# Nanobody design against Halocatena Csm2

A phenylalanine on one helix of Csm2 lies among leucines and isoleucines, forming a hydrophobic patch bordered by charged side chains. This patch is the site for a 125-residue nanobody (VHH) against the CRISPR system Cms protein Csm2 from Halocatena. Every structure and outcome here is a computed view of the interface, with no laboratory measurement behind it.

Target sequence, possibly a single domain: MTTLTPEQVRKIDNTGERLGKRFAENDVSTSQLRKVFGEIKRAENEFKFEDDTEQAKQTLFLIKPHLAYAAARKEEMQDVKDEISRFMDLVVGDCSDEDMEIFFRIMEATVAYHSYYTEVGVEN

Starting nanobody: QVQLVESGGGVVQTGDSLMLSCTVSGHTFSKLYMGWFRQTPRKQREFVAAISSTGSLTIYGNSVKGRFTVSRDNAKNMVYLRMNSLKPEDTAVYFCAVLVKRLVGILFPELMDYWGQGTQVTVSS

The predicted pose of the binder on its target:
């Protein structure tokens, strides 16, 4: 298990809140995010429980066409595609176990903050 | 310990080209992933481009893809951003950044450890 520093944890939380709030502001629905983030959760299970980092990286990379499809149909998904797809390119490179852990934690925080800001409304 | 110095900013006209450079010292440059970010007043820093340590992987923000090119010269410890077909929307302070230990940080500025001081680019209409 990778142990993150308190500063890394704080930065992960800040990043997740920024992304989650922005997606809520752009009217990205919980349903739209659930399809993509369900695949990310599958990759996380492969990484953590099955101890199969290569399969997890493959699962993550194959999310790219799903993001492109969603963004082509729904304009509000364009930011989701832009933010997340760039990480997928990086994941197949020199990505370490710590990078994987940080990515999964950012995604979990993003979903949580998106749900929060969708429920309470985003104020300008 | 790591020092980043950007140069090449200035005032240009719509449609012009400009090349930014960033000199990196205080670390083994050939092992560093490098990124370019930009910031306008009242907005968070926006990802512009990233380049792997060997230059074999480049990644671009959607708004600059096809217009900007990131490159590097490991012999000179320099990374470059060539900006073509500039638009007023490209007006910003441009920052060079390095990720020493965490590649995912290149895409998420909150995670970046080392930043340059920035160089202003202003594109007049």

Numbering is sequential along each chain and follows no antibody scheme. In the starting model, the binder's CDR3 lays Leu103, Val104, Leu107 and Phe108 across the patch around target Phe87. Binder Arg102, Glu110 and Asp113 form salt bridges with target Glu98, Arg18 and Lys11, respectively. All changes are to the binder, and each variant is built on and compared with the incumbent, the best design so far.

Variant 1. Tyr33→Glu in CDR1 with Phe108→Ile in CDR3 is computed to be unfavorable. In the incumbent, Tyr33 hydrogen-bonds to target Asp94, while Phe108 rests against target Thr15, Leu19 and Ile106. Glutamate would bring a negative charge toward an aspartate, and isoleucine lacks the ring's reach. Either could be costly, but the variant has no reliable binding geometry to examine.

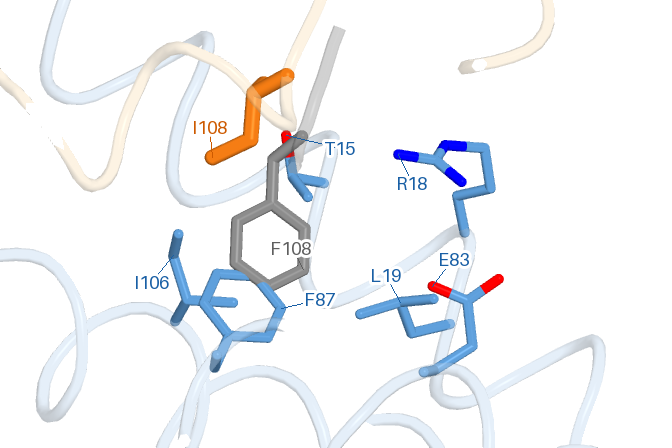
Phe108→Ile near target Thr15, Leu19, Phe87 and Ile106, with the old side chain in gray, the new one in orange and target residues in blue. Here and below, any dashes link polar atoms that lie close in one sampled model; only those that persist from model to model count as bonds in the text.

Variant 2. The CDR3 pair Val104→Arg and Glu110→Ser is computed to be unfavorable. Val104 sits against target Phe87 and Ile102, and its backbone hydrogen-bonds to target Asp99. A long, charged arginine seems ill suited to that greasy spot, and serine cannot keep the salt bridge from Glu110 to target Arg18. The placement becomes uncertain, and the two effects cannot be separated.

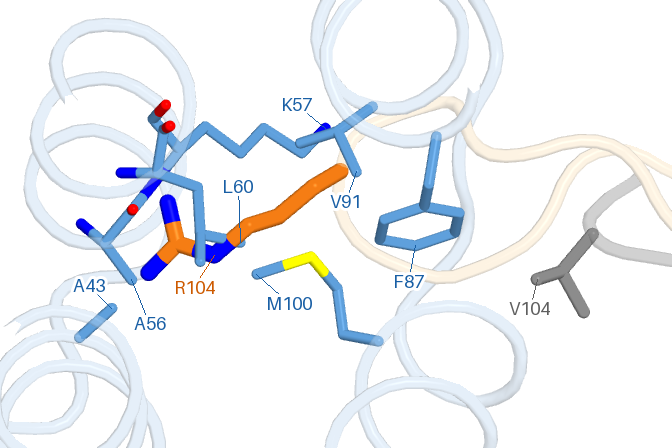
Val104→Arg, with the variant superimposed on the earlier design's pose, near target Leu60, Phe87, Val91 and Met100.

Variant 3. Leu107→Thr in CDR3 is computed to be neutral, so the incumbent stays. Leucine touches target Arg86, Phe87 and Leu90, whereas the shorter threonine reaches only Arg86. Elsewhere, binder Ile106 meets target Leu90 and binder Leu103 meets target Cys95, while binder Arg102 loses its salt bridge. The loop's new contacts may offset what it gives up.

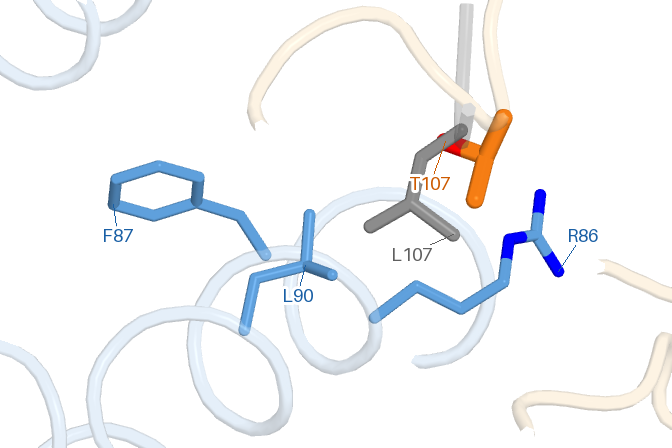
Leu107→Thr beside target Arg86, Phe87 and Leu90.

Variant 4. Combining Tyr33→Arg with Pro109→Ser in CDR3 is computed to be unfavorable. Arginine could in principle pair with target Asp94, the tyrosine's partner, but no dependable pose emerges. Pro109 only grazes target Arg18, though its ring restricts the backbone and may help shape the loop. The cost could come from either position.

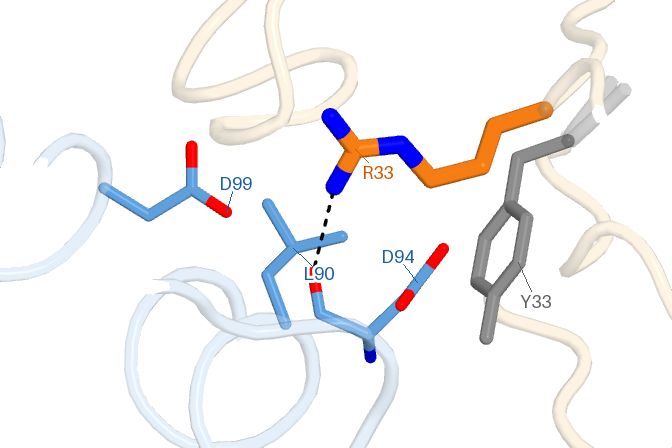
Tyr33→Arg near target Leu90, Asp94 and Asp99.

Variant 5. Leu107→Ile together with Asp113→His, both in CDR3, is computed to be unfavorable. Histidine removes the negative charge that pairs with target Lys11. Isoleucine offers a different shape to target Arg86, Phe87 and Leu90, although the similarly branched threonine is tolerated there. That makes the lost charge a plausible cause, but the model cannot place this variant firmly and neither change is tested alone.

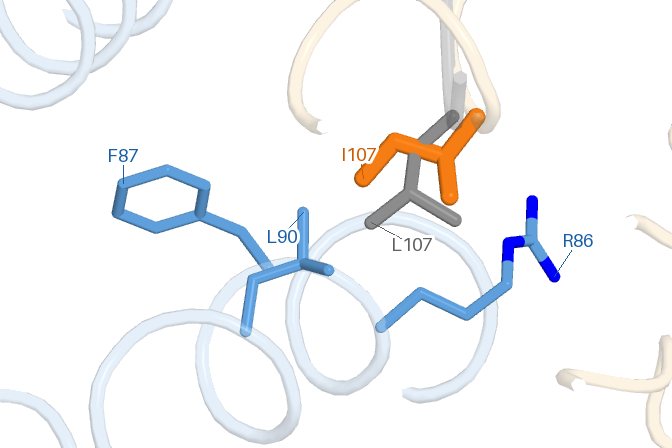
Leu107→Ile next to target Arg86, Phe87 and Leu90.

Variant 6. On its own, Leu57→Phe in CDR2 is computed to be unfavorable. The leucine just brushes target Asp89, yet replacing it leaves the complex without a trustworthy arrangement. So light a contact does not explain the result. The rigid ring may simply be too bulky for this edge of the interface.

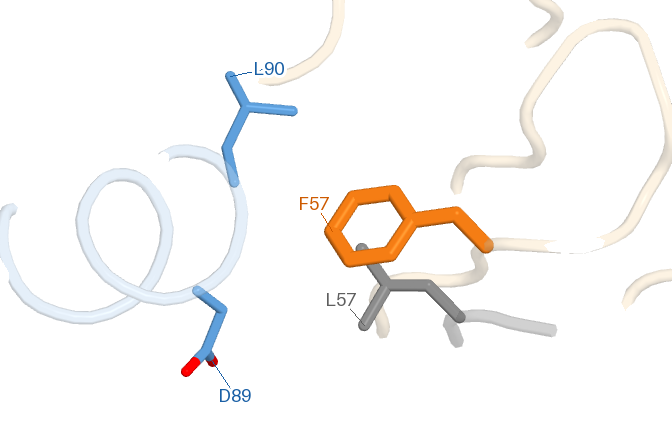
Leu57→Phe near target Asp89 and Leu90.

Variant 7. The single change Glu110→Tyr is computed to be unfavorable. Glutamate lies against target Thr15 and Arg18 and balances the arginine's charge. Tyrosine can hydrogen-bond and stack on arginine, but it cannot form a salt bridge, and the model finds no convincing pose for it. The negative charge probably helps anchor this end of CDR3.

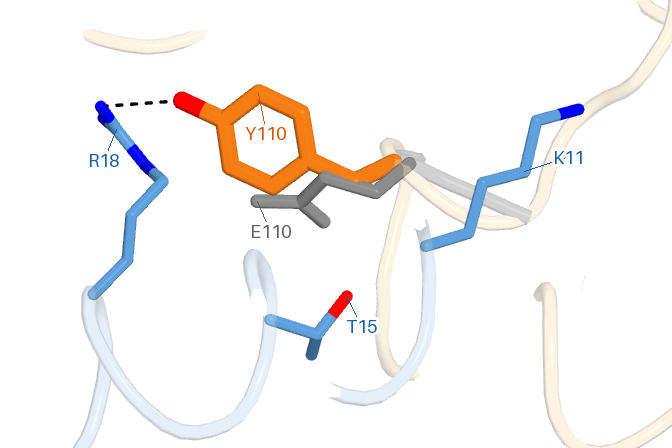
Glu110→Tyr facing target Lys11, Thr15 and Arg18.

Variant 8. Made together, Leu107→Pro and Phe108→Leu are computed to be unfavorable. These neighbors cover a stretch of the target running from Leu90 and Phe87 to Leu19 and Thr15. Proline constrains the backbone and removes an amide hydrogen, while leucine offers less surface than phenylalanine. Either might disturb the loop's fit, and the resulting pose is too uncertain to tell which.

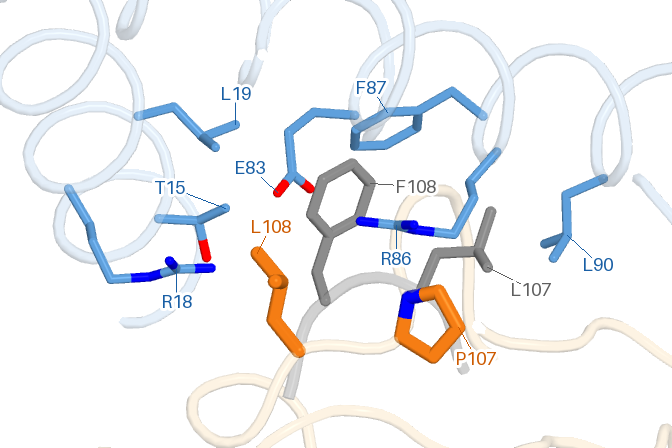
Leu107→Pro and Phe108→Leu among target Thr15, Leu19, Arg86, Phe87 and Leu90.

Variant 9. Arg102→Tyr in CDR3 with Leu107→Phe is computed to be favorable, and both changes pass into the new incumbent. Tyrosine gives up the salt bridge to target Glu98 but still lies against that residue, and it also reaches target Ile102. Phe107 keeps the leucine's partners, target Arg86, Phe87 and Leu90. Added nonpolar contact at binder position 102 is a possible reason, though this pair alone cannot assign the credit.

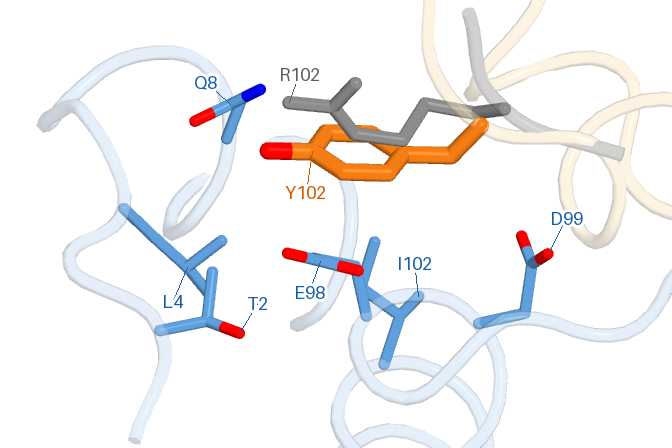
Arg102→Tyr near target Leu4, Gln8, Glu98 and Ile102.

Variant 10. Phe108→Leu with Leu111→Ile, both in CDR3, is computed to be strongly unfavorable. In the incumbent, Phe108 contacts target Thr15 and Ile106, and Leu111 lies along target Lys11. Both replacements stay hydrophobic, yet no credible pose remains, which suggests that shape matters as well as greasiness. Every variant lacking the Phe108 ring has fared worse, but always with a second change present.

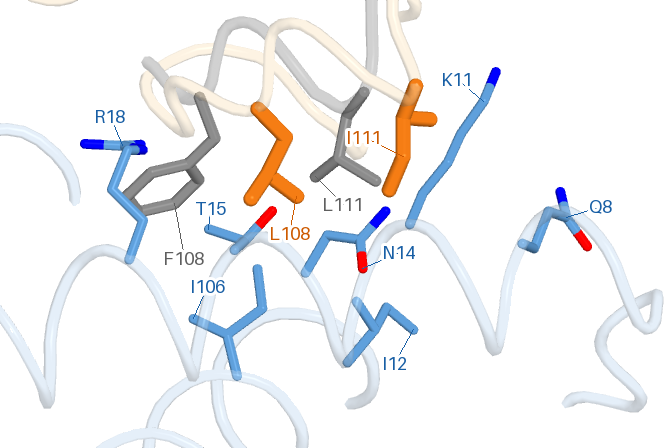
Phe108→Leu and Leu111→Ile, overlaid on the earlier design's pose, near target Lys11, Thr15, Arg18 and Ile106.

Variant 11. Pairing Phe107→Leu with Glu110→Ser is computed to be unfavorable. Leucine retains the contacts with target Arg86, Phe87 and Leu90. Serine still touches target Thr15, but holds target Arg18 by a hydrogen bond in place of the salt bridge. New contacts from binder Tyr102 to target Thr2 and from binder Val104 to target Leu90 do not compensate. The lost charge is the likelier cause, in keeping with variant 7.

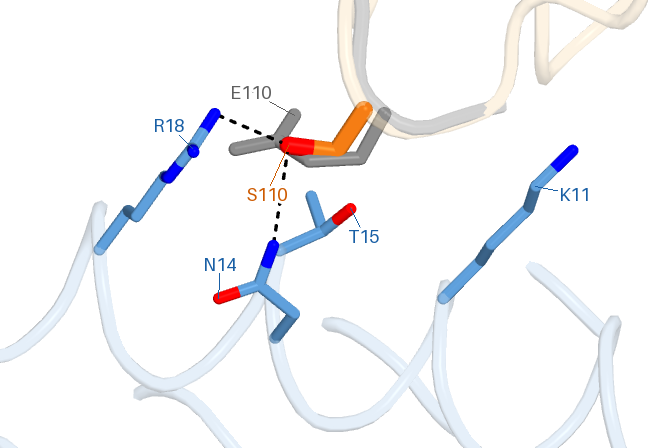
Glu110→Ser beside target Lys11, Asn14, Thr15 and Arg18.

Variant 12. Ile59→Asn in CDR2 is computed to make no real difference, and it is not kept. Isoleucine rests on target Arg86 and Asp89, while asparagine touches only Arg86. These charged residues border the patch, where a polar side chain can probably stay hydrated, and the Asp89 contact appears to contribute little.

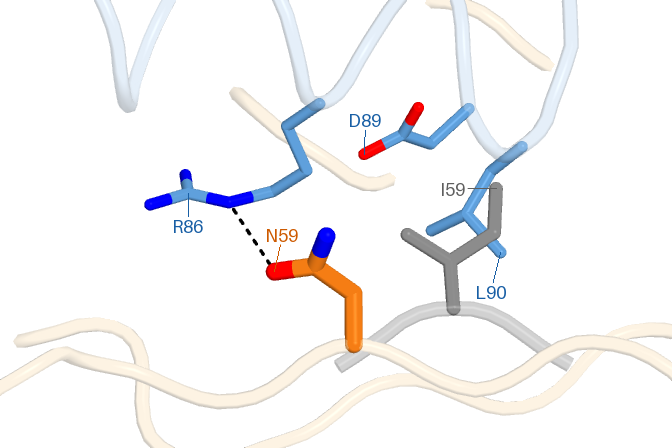
Ile59→Asn near target Arg86, Asp89 and Leu90.

Variant 13. Tyr33→Ile along with Leu103→Arg in CDR3 is computed to be unfavorable. Isoleucine cannot make the tyrosine's hydrogen bond to target Asp94. Leu103 nestles against target Leu90 and Asp94, with its backbone bonded to target Asp99. Those aspartates might seem inviting for arginine, but it would replace a nonpolar partner for Leu90. With the placement in doubt, neither change can be singled out.

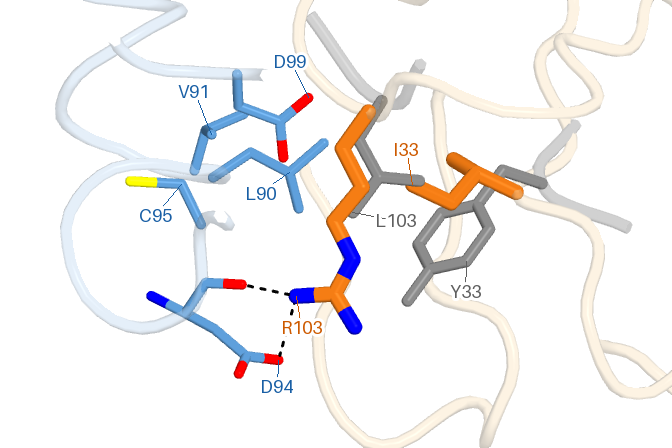
Leu103→Arg and Tyr33→Ile around target Leu90, Val91, Asp94 and Asp99.

Variant 14. Glu110→Ile, made alone, is computed to be strongly unfavorable. It puts a hydrocarbon where a carboxylate meets target Thr15 and Arg18, and the model no longer settles on a pose. Isoleucine offers the arginine neither charge nor a hydrogen bond. Together with the tyrosine and serine variants, this points to a need for an acidic side chain.

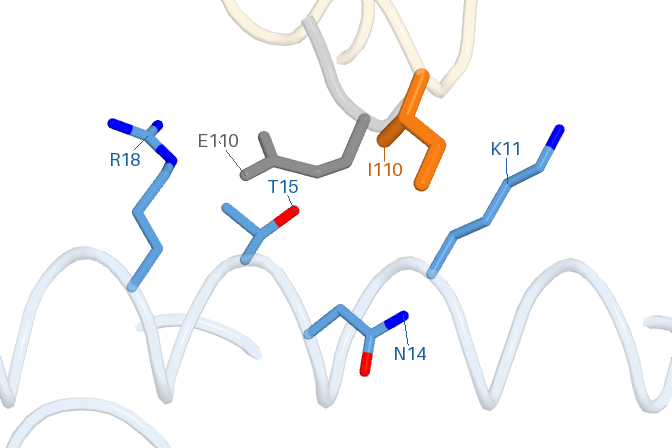
Glu110→Ile facing target Lys11, Asn14, Thr15 and Arg18.

Variant 15. For Ile59→Val the computed outcome is essentially unchanged, and the incumbent stands. Like asparagine, the shorter valine keeps target Arg86 and lets go of target Asp89. Since polar and nonpolar replacements fare alike, this position seems fairly permissive.

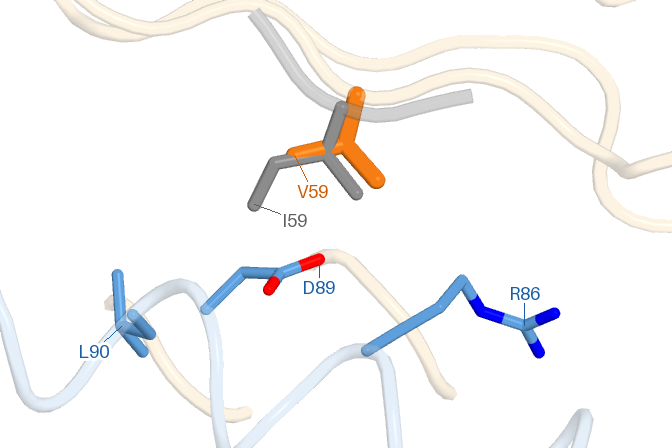
Ile59→Val next to target Arg86, Asp89 and Leu90.

Variant 16. Leu99→Ser, near the start of CDR3, is computed to be favorable and is carried forward. Neither side chain makes a lasting contact with the target, so contacts do not explain the gain. A small polar residue at the base of the loop may let CDR3 settle differently against the rest of the nanobody.

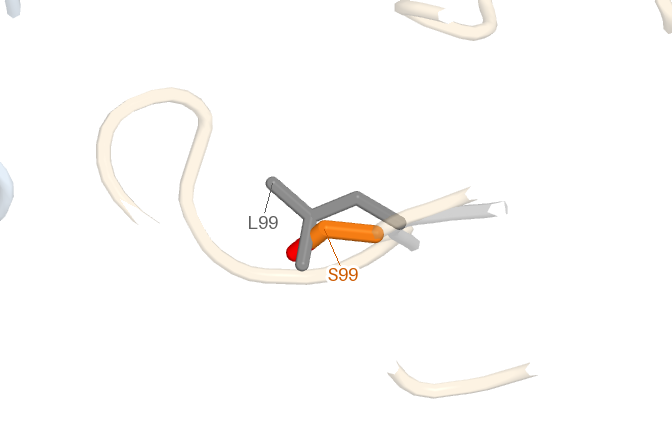
Leu99→Ser, with no target residue close enough to be drawn.

Variant 17. Phe107→Leu, now on the Ser99 background, is computed to be strongly favorable and gives a new incumbent. Both side chains touch target Arg86, Phe87 and Leu90. Binder Ile59 gains a contact with target Leu90, while binder Asn62 in the framework loses one with target Asp82. The smaller leucine may let the nanobody seat more snugly. The result also suggests that Tyr102 drives the gain in variant 9 and Ser110 the loss in variant 11, although the backgrounds differ.

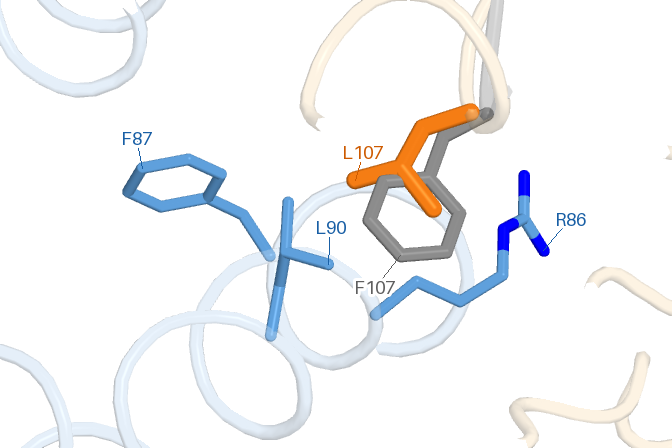
Phe107→Leu against target Arg86, Phe87 and Leu90.

Variant 18. Tyr102→Leu is computed to be neutral, so tyrosine stays. In the incumbent, Tyr102 touches and hydrogen-bonds to target Gln8, besides lying against target Glu98 and Ile102. Leucine loses Gln8 but keeps the others. Nonpolar contact with Glu98 and Ile102 therefore seems to matter more than the hydrogen bond.

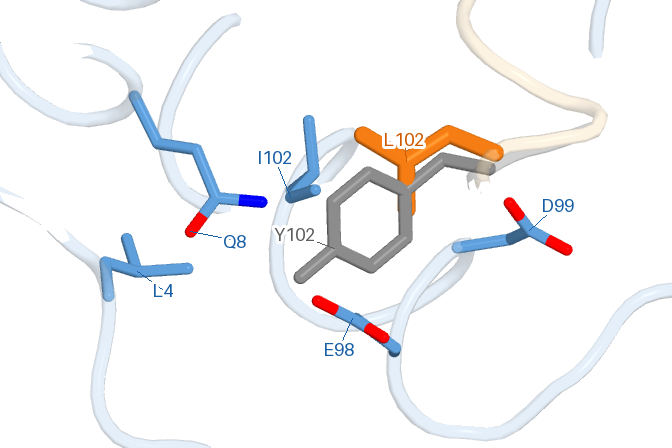
Tyr102→Leu near target Leu4, Gln8, Glu98 and Ile102.

The best design overall is variant 17, which differs from the start by Leu99→Ser and Arg102→Tyr, with leucine restored at position 107. It is computed to be far more favorable than the starting nanobody, and its interface is predicted with confidence.

Final nanobody: QVQLVESGGGVVQTGDSLMLSCTVSGHTFSKLYMGWFRQTPRKQREFVAAISSTGSLTIYGNSVKGRFTVSRDNAKNMVYLRMNSLKPEDTAVYFCAVSVKYLVGILFPELMDYWGQGTQVTVSS

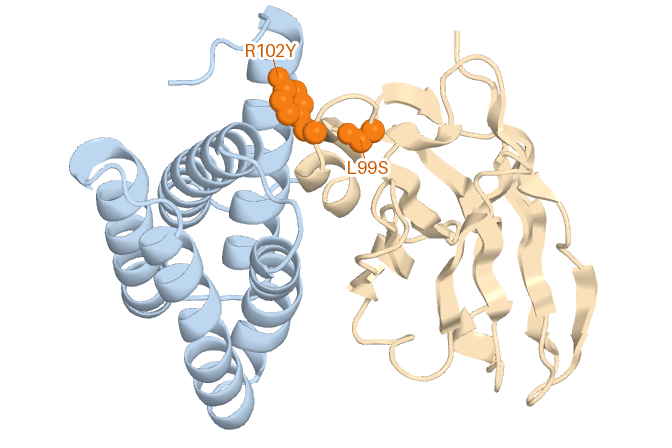
The whole final complex, with the target in pale blue, the binder in pale orange and the side chains that differ from the start as orange spheres.

The predictions favor a binder whose CDR3 covers the patch around target Phe87 with well-fitted hydrophobic side chains. Binder Leu103 and Val104 lie against target Leu90 and hydrogen-bond through their backbones to target Asp99, and binder Phe108 reaches target Thr15, Leu19 and Ile106. Leucine is preferred to phenylalanine at binder position 107, and tyrosine or leucine suits binder position 102, against target Glu98 and Ile102. Away from the interface, serine is preferred to leucine at binder position 99.

At the basic edge of the site, the best-supported preference is for binder Glu110 opposite target Arg18, with binder Asp113 pairing with target Lys11 nearby. Binder position 59 tolerates smaller side chains of either polarity. The predictions argue most directly against removing the charge at binder position 110 or placing phenylalanine at 57. On the weaker evidence of paired changes, they also discourage arginine at binder positions 103 and 104, a smaller residue at 108, and replacing binder Tyr33 or Asp113.